# Replacements in a minibinder against an IraD/Gp25-like protein

A tyrosine on one strand of the target stood out in the binding site, with two helices and a loop of the starting binder converging on it. The target was an IraD/Gp25-like domain-containing protein from Actinomycetes, possibly a single domain of it, and the binder was a helical 72-residue minibinder. Every structure and outcome here was predicted, and none was measured.

Target sequence: MTNPDLIGSGWAFPGQITPGGSVRLVTGAEEIDAALRMILSTAPGERLMRPDFGCAMWEQVFAPVDANTLGLIEQSVRDAITRWEPRVEATTVQALAAGDGARVDIEIAYRVVATNDYRNLVYPFYVIPHEEPAP

Starting binder: DPDEEYRRFLRFIRELYREARERGIDTEEEFADFFYDFLDENEELLELIRNLFPPLPLEFIRYELWEQLQRR

That tyrosine was Y126. Binder helix 1 lay along target Y126 to P129, with its D3 forming a salt bridge to target R103. The binder loop from F53 to L56 covered the surface around target W58 and V61, and helix 4 reached target F62 and H130. All replacements were in the binder, each made on the best design so far.

## Step 1: F53L/E64D

Following F53L/E64D, the target was predicted to be bound worse than by the starting design. Loop residue F53 had rested against target V61, Y126 and I128, and E64 in helix 4 against target F62. The variant could not be placed reliably, so neither shortened side chain could be singled out. Both replacements were dropped.

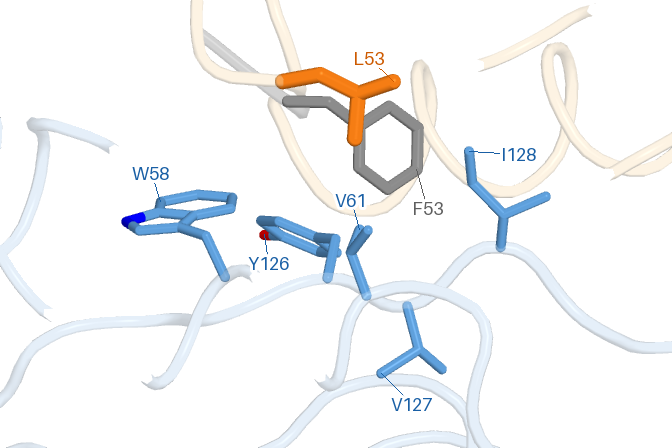
F53L, with the old side chain in gray, the new one in orange, and target W58, V61 and Y126 to I128 in blue. The close-ups each come from a single predicted structure, whose polar contacts are dashed; the description keeps to bonds found in a majority of the models.

## Step 2: E64M

As for E64M, the binder ended up with about the same predicted binding as before. Methionine leaned on target F62 as glutamate had, suggesting that this contact did not need a negative charge. E64 stayed.

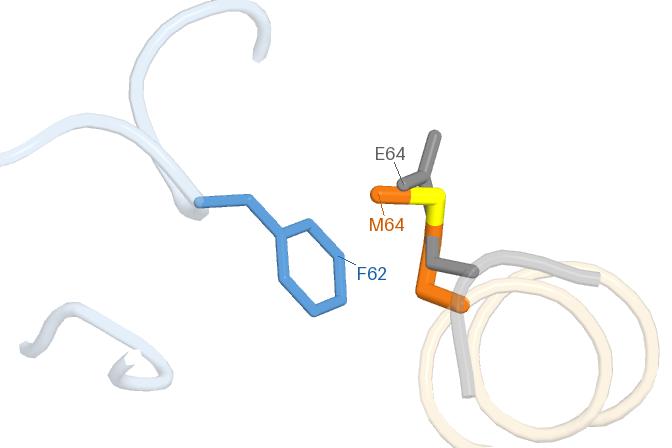
E64M beside target F62.

## Step 3: Y17R

Following Y17R, the modelled complex showed improved binding. Y17 in helix 1 had made no lasting contact, whereas arginine hydrogen-bonded to the backbone of target P129 and lay against E131. Its long, positive side chain probably suited this acidic stretch. Binder Q68 also gained a hydrogen bond to target H130. Y17R was carried forward.

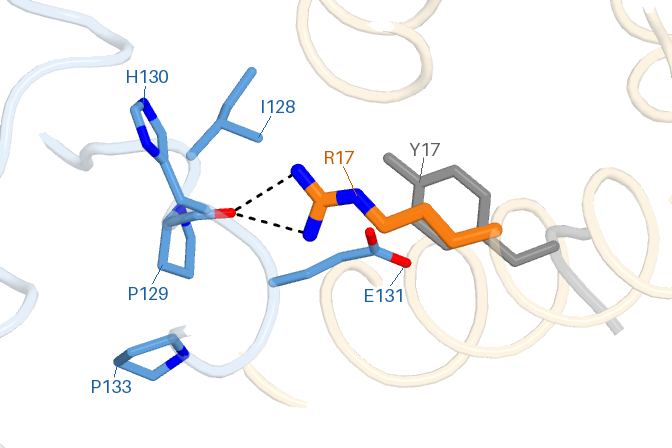
Y17R with target I128 to E131 and P133.

## Step 4: Y6F/P54F

With Y6F/P54F made, the binder was expected to bind far worse. In helix 1, F6 kept the packing against target A102, Y126 and V127 but lacked the hydroxyl to bond with the V127 backbone. In the loop, F54 met target S41 where proline had met W58, while binder F53 lost target W58 and binder P55 lost target A43. Removing a rigid proline may have unsettled the loop, though the lost hydrogen bond could also have mattered. Neither replacement was kept.

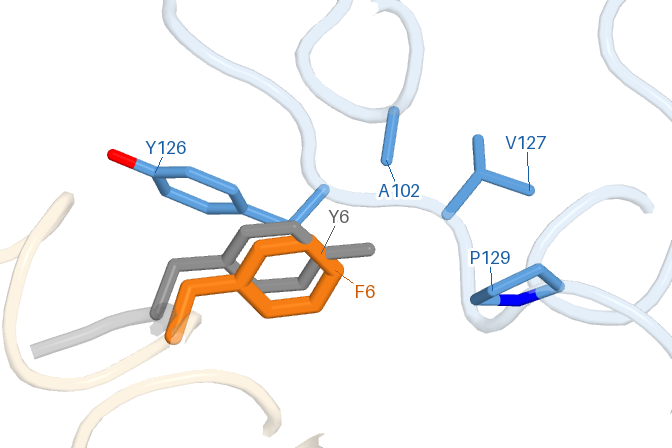
Y6F among target A102, Y126, V127 and P129.

## Step 5: R17H

Against the target, the R17H form was predicted to perform worse than the best design so far. The shorter histidine held neither target P129 nor E131, and binder R21 lost its salt bridge to E131. New contacts elsewhere, including binder I61 against target I128, apparently did not compensate. R17 stayed.

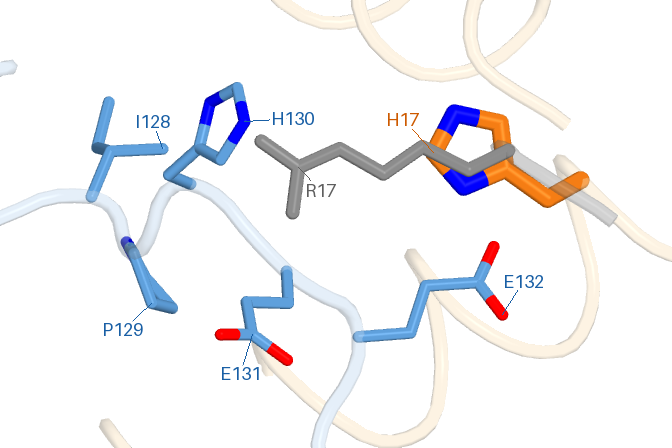
R17H alongside target I128 to E132.

## Step 6: P2D

The P2D variant and the best design so far were computed to bind about equally. At the start of helix 1, proline's packing against target Y126 gave way to a hydrogen bond from the D2 backbone to the same residue, seemingly an even trade. P2 was retained.

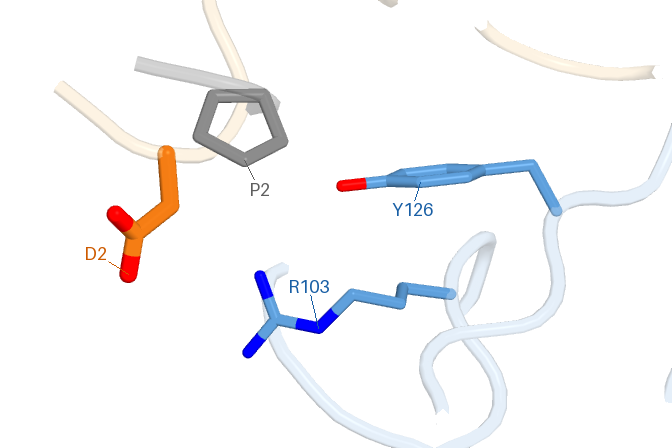
P2D near target R103 and Y126.

## Step 7: F53I/Q68S

Following F53I/Q68S, the target was predicted to be bound far worse. F53 had touched target W58, V61, Y126 and I128, while Q68 in helix 4 had engaged target F62 and H130. Smaller side chains may have left both patches poorly covered, but no dependable complex emerged to show this. The pair was discarded.

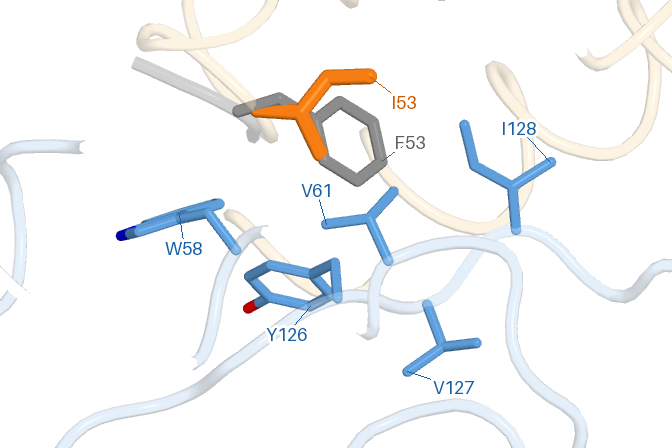
F53I with target W58, V61 and Y126 to I128.

## Step 8: F53Y/Q68Y

As for F53Y/Q68Y, the binder ended up with far worse predicted binding. Y53 kept the phenylalanine's neighbours and added a hydrogen bond to the backbone of target Y126. Y68 bonded to the backbone of target H130 but left F62, and binder R21 lost its salt bridge. Burying a hydroxyl at position 53 may have been costly, although the contacts did not explain so large a drop. Neither tyrosine was kept.

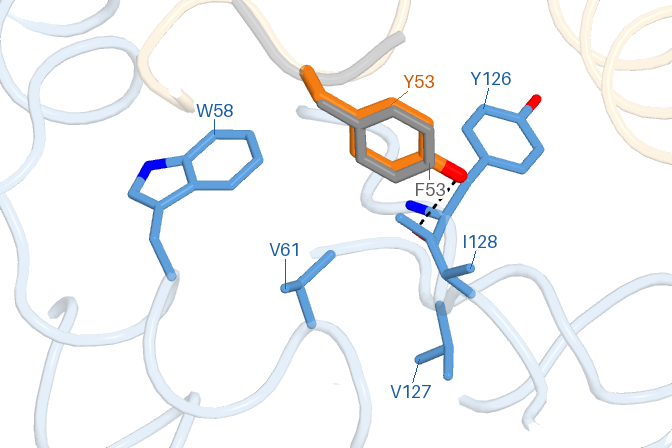
F53Y amid target W58, V61 and Y126 to I128.

## Step 9: I61Y/Q68W

Following I61Y/Q68W, the modelled complex showed severely impaired binding. In helix 4, I61 had only grazed target F62, while Q68 had contacted both F62 and H130. Two bulky rings may have crowded this face, but the variant's placement was too uncertain to tell. Both were set aside.

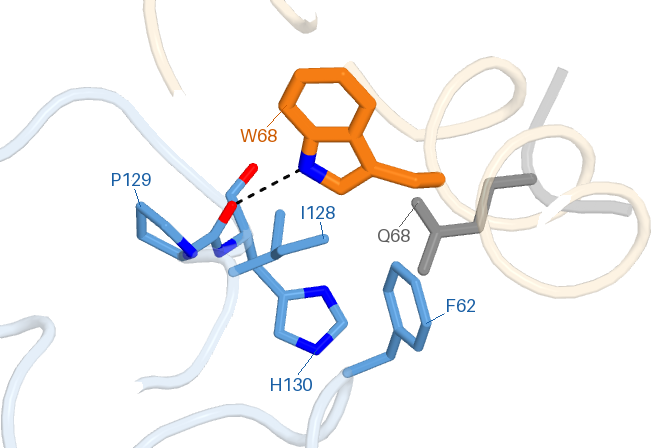
Q68W with target F62 and I128 to H130.

## Step 10: Q68V

With Q68V made, the binder was expected to bind worse. Valine still touched target H130 but lost the hydrogen bond to it and the contact with F62. Binder R17 and R21 also let go of target E131. This lone replacement suggested that glutamine's length and polar tip were useful, and Q68 stayed.

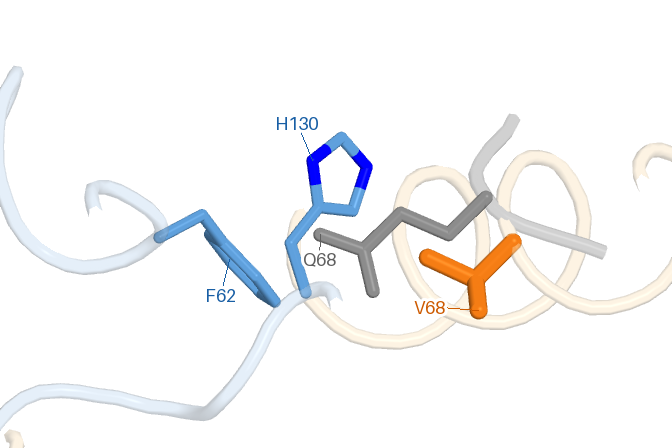
Q68V beside target F62 and H130.

## Step 11: R21E/F53H

The R21E/F53H form was predicted to perform far worse than the best design so far. It put a negative charge where R21 in helix 1 had paired with target E131, and a polar ring where F53 had sat among hydrophobic side chains. Either could have done the damage, and no credible binding arrangement was found. Neither was retained.

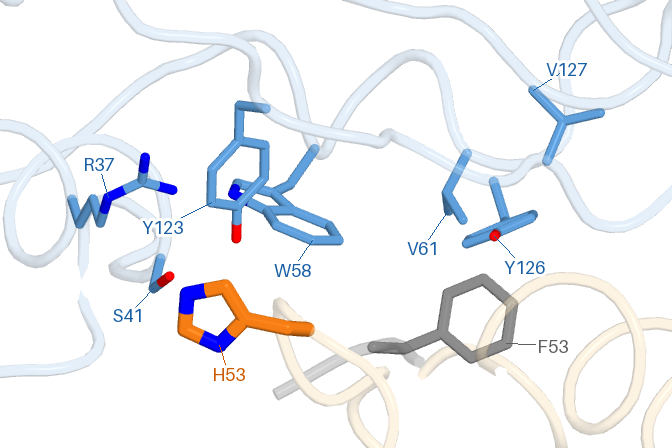
F53H, with the variant laid onto the earlier design's pose, near target W58, V61, Y123 and Y126.

## Step 12: F53S

Set against the best design so far, the F53S variant was computed to bind far more weakly. Small, polar serine presumably could not span target W58, V61, Y126 and I128 as the ring had, and the binder had no well-defined position. A change at 53 alone was thus enough for a large loss. F53 stayed.

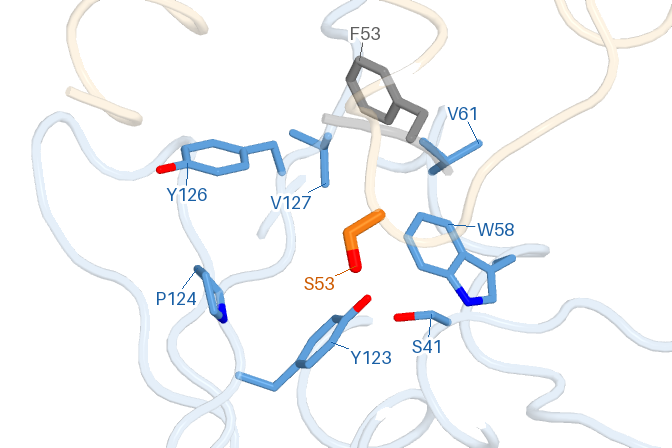
F53S, superimposed on the earlier design's pose, with target W58, V61, Y123 and Y126.

## Step 13: L52F/E64G

Following L52F/E64G, the target was predicted to be bound better than by the best design so far. F52 in helix 3 met target Y126 as leucine had, now with an aromatic ring, while G64 only brushed target F62. Binder F53 exchanged target W58 for V127, binder Q68 moved its hydrogen bond from target H130 to the I128 backbone, and binder D3 lost its bond to target Y126. Aromatic packing or extra room for helix 4 might have explained the gain. Both replacements were carried forward.

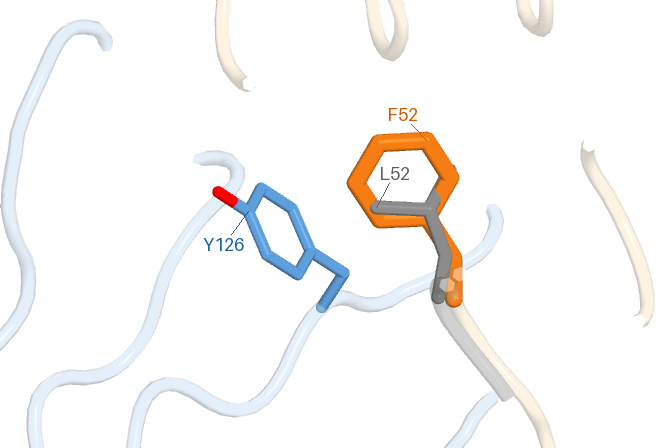
L52F next to target Y126.

## Step 14: F52E/I61V

As for F52E/I61V, the binder ended up with far weaker predicted binding. E52 scarcely reached target Y126 or W58, and V61 gave up isoleucine's packing against target I128 for a glancing touch on F62. Both replacements thinned the nonpolar contact, which probably outweighed the restored hydrogen bond from binder D3 to target Y126. The pair was dropped.

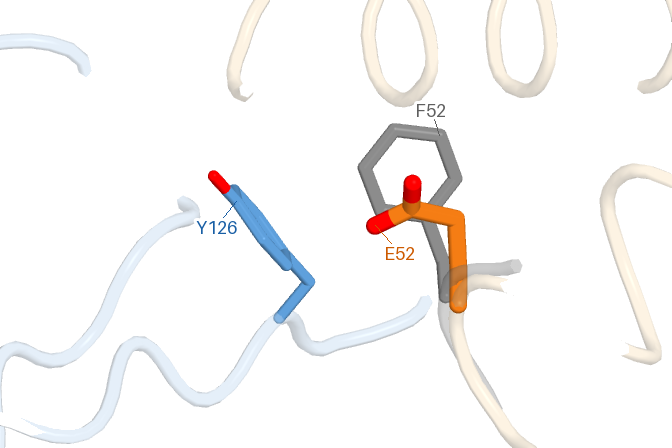
F52E beside target Y126.

## Step 15: Y6L/I13L

Following Y6L/I13L, the modelled complex showed improved binding. L6 gave up the hydrogen bond to the target V127 backbone, but kept A102 and Y126 and added G99. Further along helix 1, L13 lightly touched target I128, where isoleucine had made no consistent contact. Binder L10 gained target A102 and binder F53 regained target W58, suggesting a snugger fit. Both leucines were carried forward, their contributions unseparated.

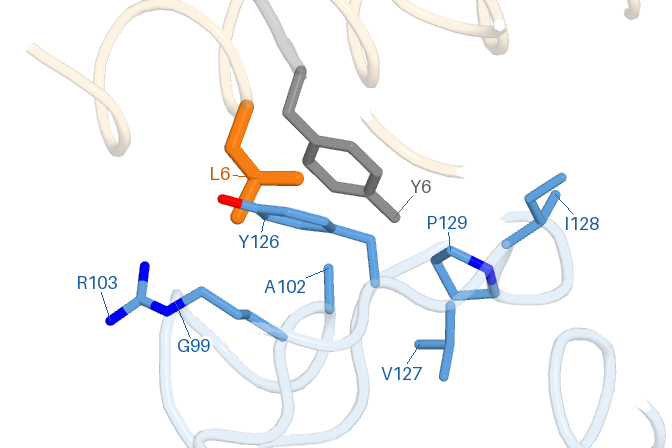
Y6L among target G99, A102, R103 and Y126 to P129.

## Step 16: L56W/R71N

With L56W/R71N made, the binder was expected to bind worse. W56 kept target W58 and V61, adding A43 and a hydrogen bond to the W58 backbone. However, its loop neighbours F53 and P55 lost target W58 and S41 respectively, perhaps displaced by the large ring. In helix 4, N71 lost arginine's faint contact with target H130. Neither replacement was kept.

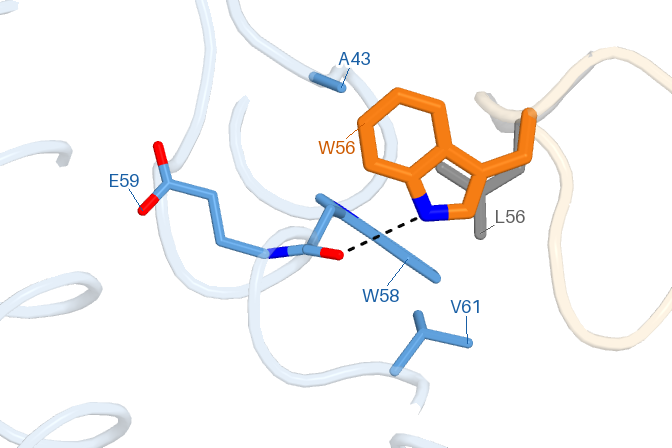
L56W with target A43, W58, E59 and V61.

## Step 17: G64W/R71T

Against the target, the G64W/R71T form was predicted to perform far worse than the best design so far. G64 and R71 had only skimmed target F62 and H130, respectively. Tryptophan may have been too large beside F62, though no trustworthy complex was available to check this. Both were discarded.

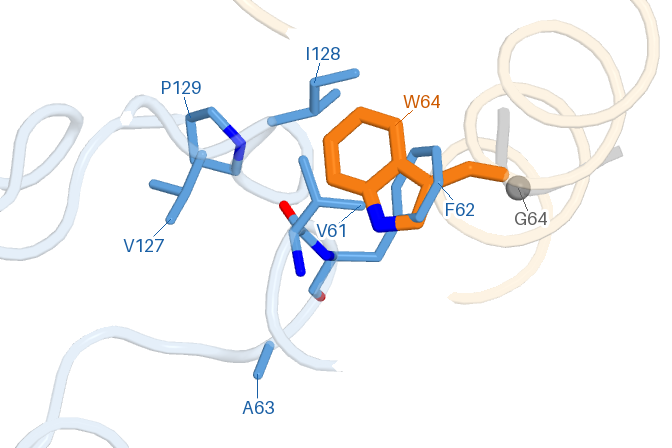
G64W, overlaid on the earlier design's pose, near target V61, F62, A63 and I128.

## Step 18: L6Y/R72K

Compared with the best design so far, the L6Y/R72K variant was computed to bind more weakly. Tyrosine recovered its bond to the target V127 backbone but lost G99, while binder L10 and P54 lost target A102 and W58 respectively. Neither residue at terminal position 72 held the target, so position 6 was the likelier cause. L6 and R72 stayed.

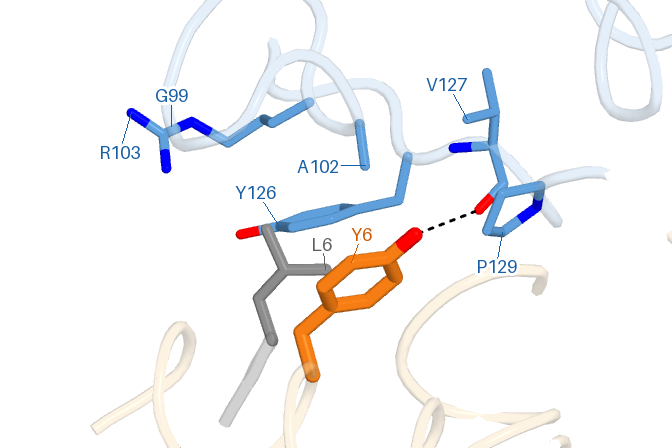
L6Y with target G99, A102, Y126 and V127.

## Step 19: F53K

Following F53K, the target was predicted to be bound far worse. Phenylalanine had nestled among target W58, V61, Y126, V127 and I128, whereas the lysine variant could not be positioned with confidence. A flexible, charged side chain was probably a poor match for this hydrophobic surface. F53 was retained.

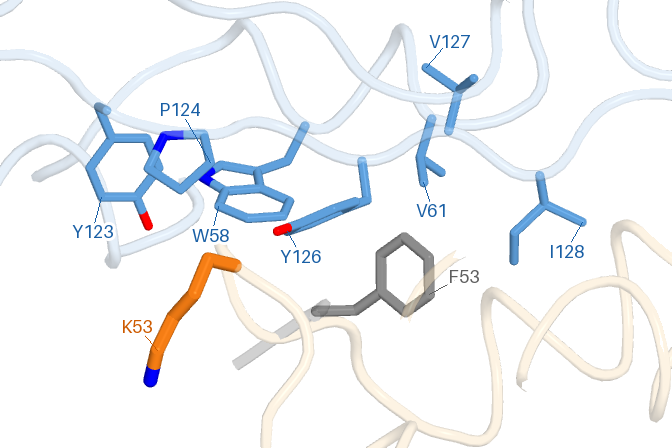
F53K, laid onto the earlier design's pose, among target W58, V61 and Y126 to I128.

## The final design

The best design overall came from step 15 and carried Y6L/I13L/Y17R/L52F/E64G. It was predicted to bind far better than the start, with a confidently modelled interface.

Final binder: DPDEELRRFLRFLRELRREARERGIDTEEEFADFFYDFLDENEELLELIRNFFPPLPLEFIRYGLWEQLQRR

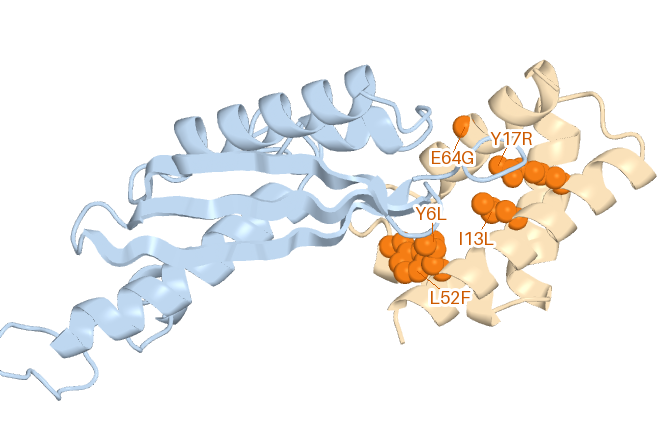
The final complex, with the target in pale blue, the binder in pale orange and side chains that differ from the start as orange spheres.

## What this target wants from a binder

The predictions favored a hydrophobic centre built on binder F53, bridging target W58 and V61 to the Y126 to I128 stretch. Every variant that replaced it fared worse, although only serine and lysine were tested alone. Around it, the favored binder had F52 against target Y126 and P54, P55 and L56 over target W58.

In helix 1, they favored nonpolar L6, F9 and L10, flanked by D3 pairing with target R103 and by long, positive R17 and R21 reaching target E131. In helix 4, hydrophobic F60, I61 and L65 covered target V61, F62 and I128, while glutamine at 68 supplied reach and hydrogen bonding. Binder position 64 accepted methionine or, alongside F52, glycine.

The predictions argued against small polar or charged residues at binder position 53, histidine at 17 and valine at 68. Less directly, paired replacements warned against acids at 21 and 52 and bulky rings at 54, 56, 61, 64 and 68. An added hydrogen bond was no guarantee of better predicted binding when packing was lost elsewhere.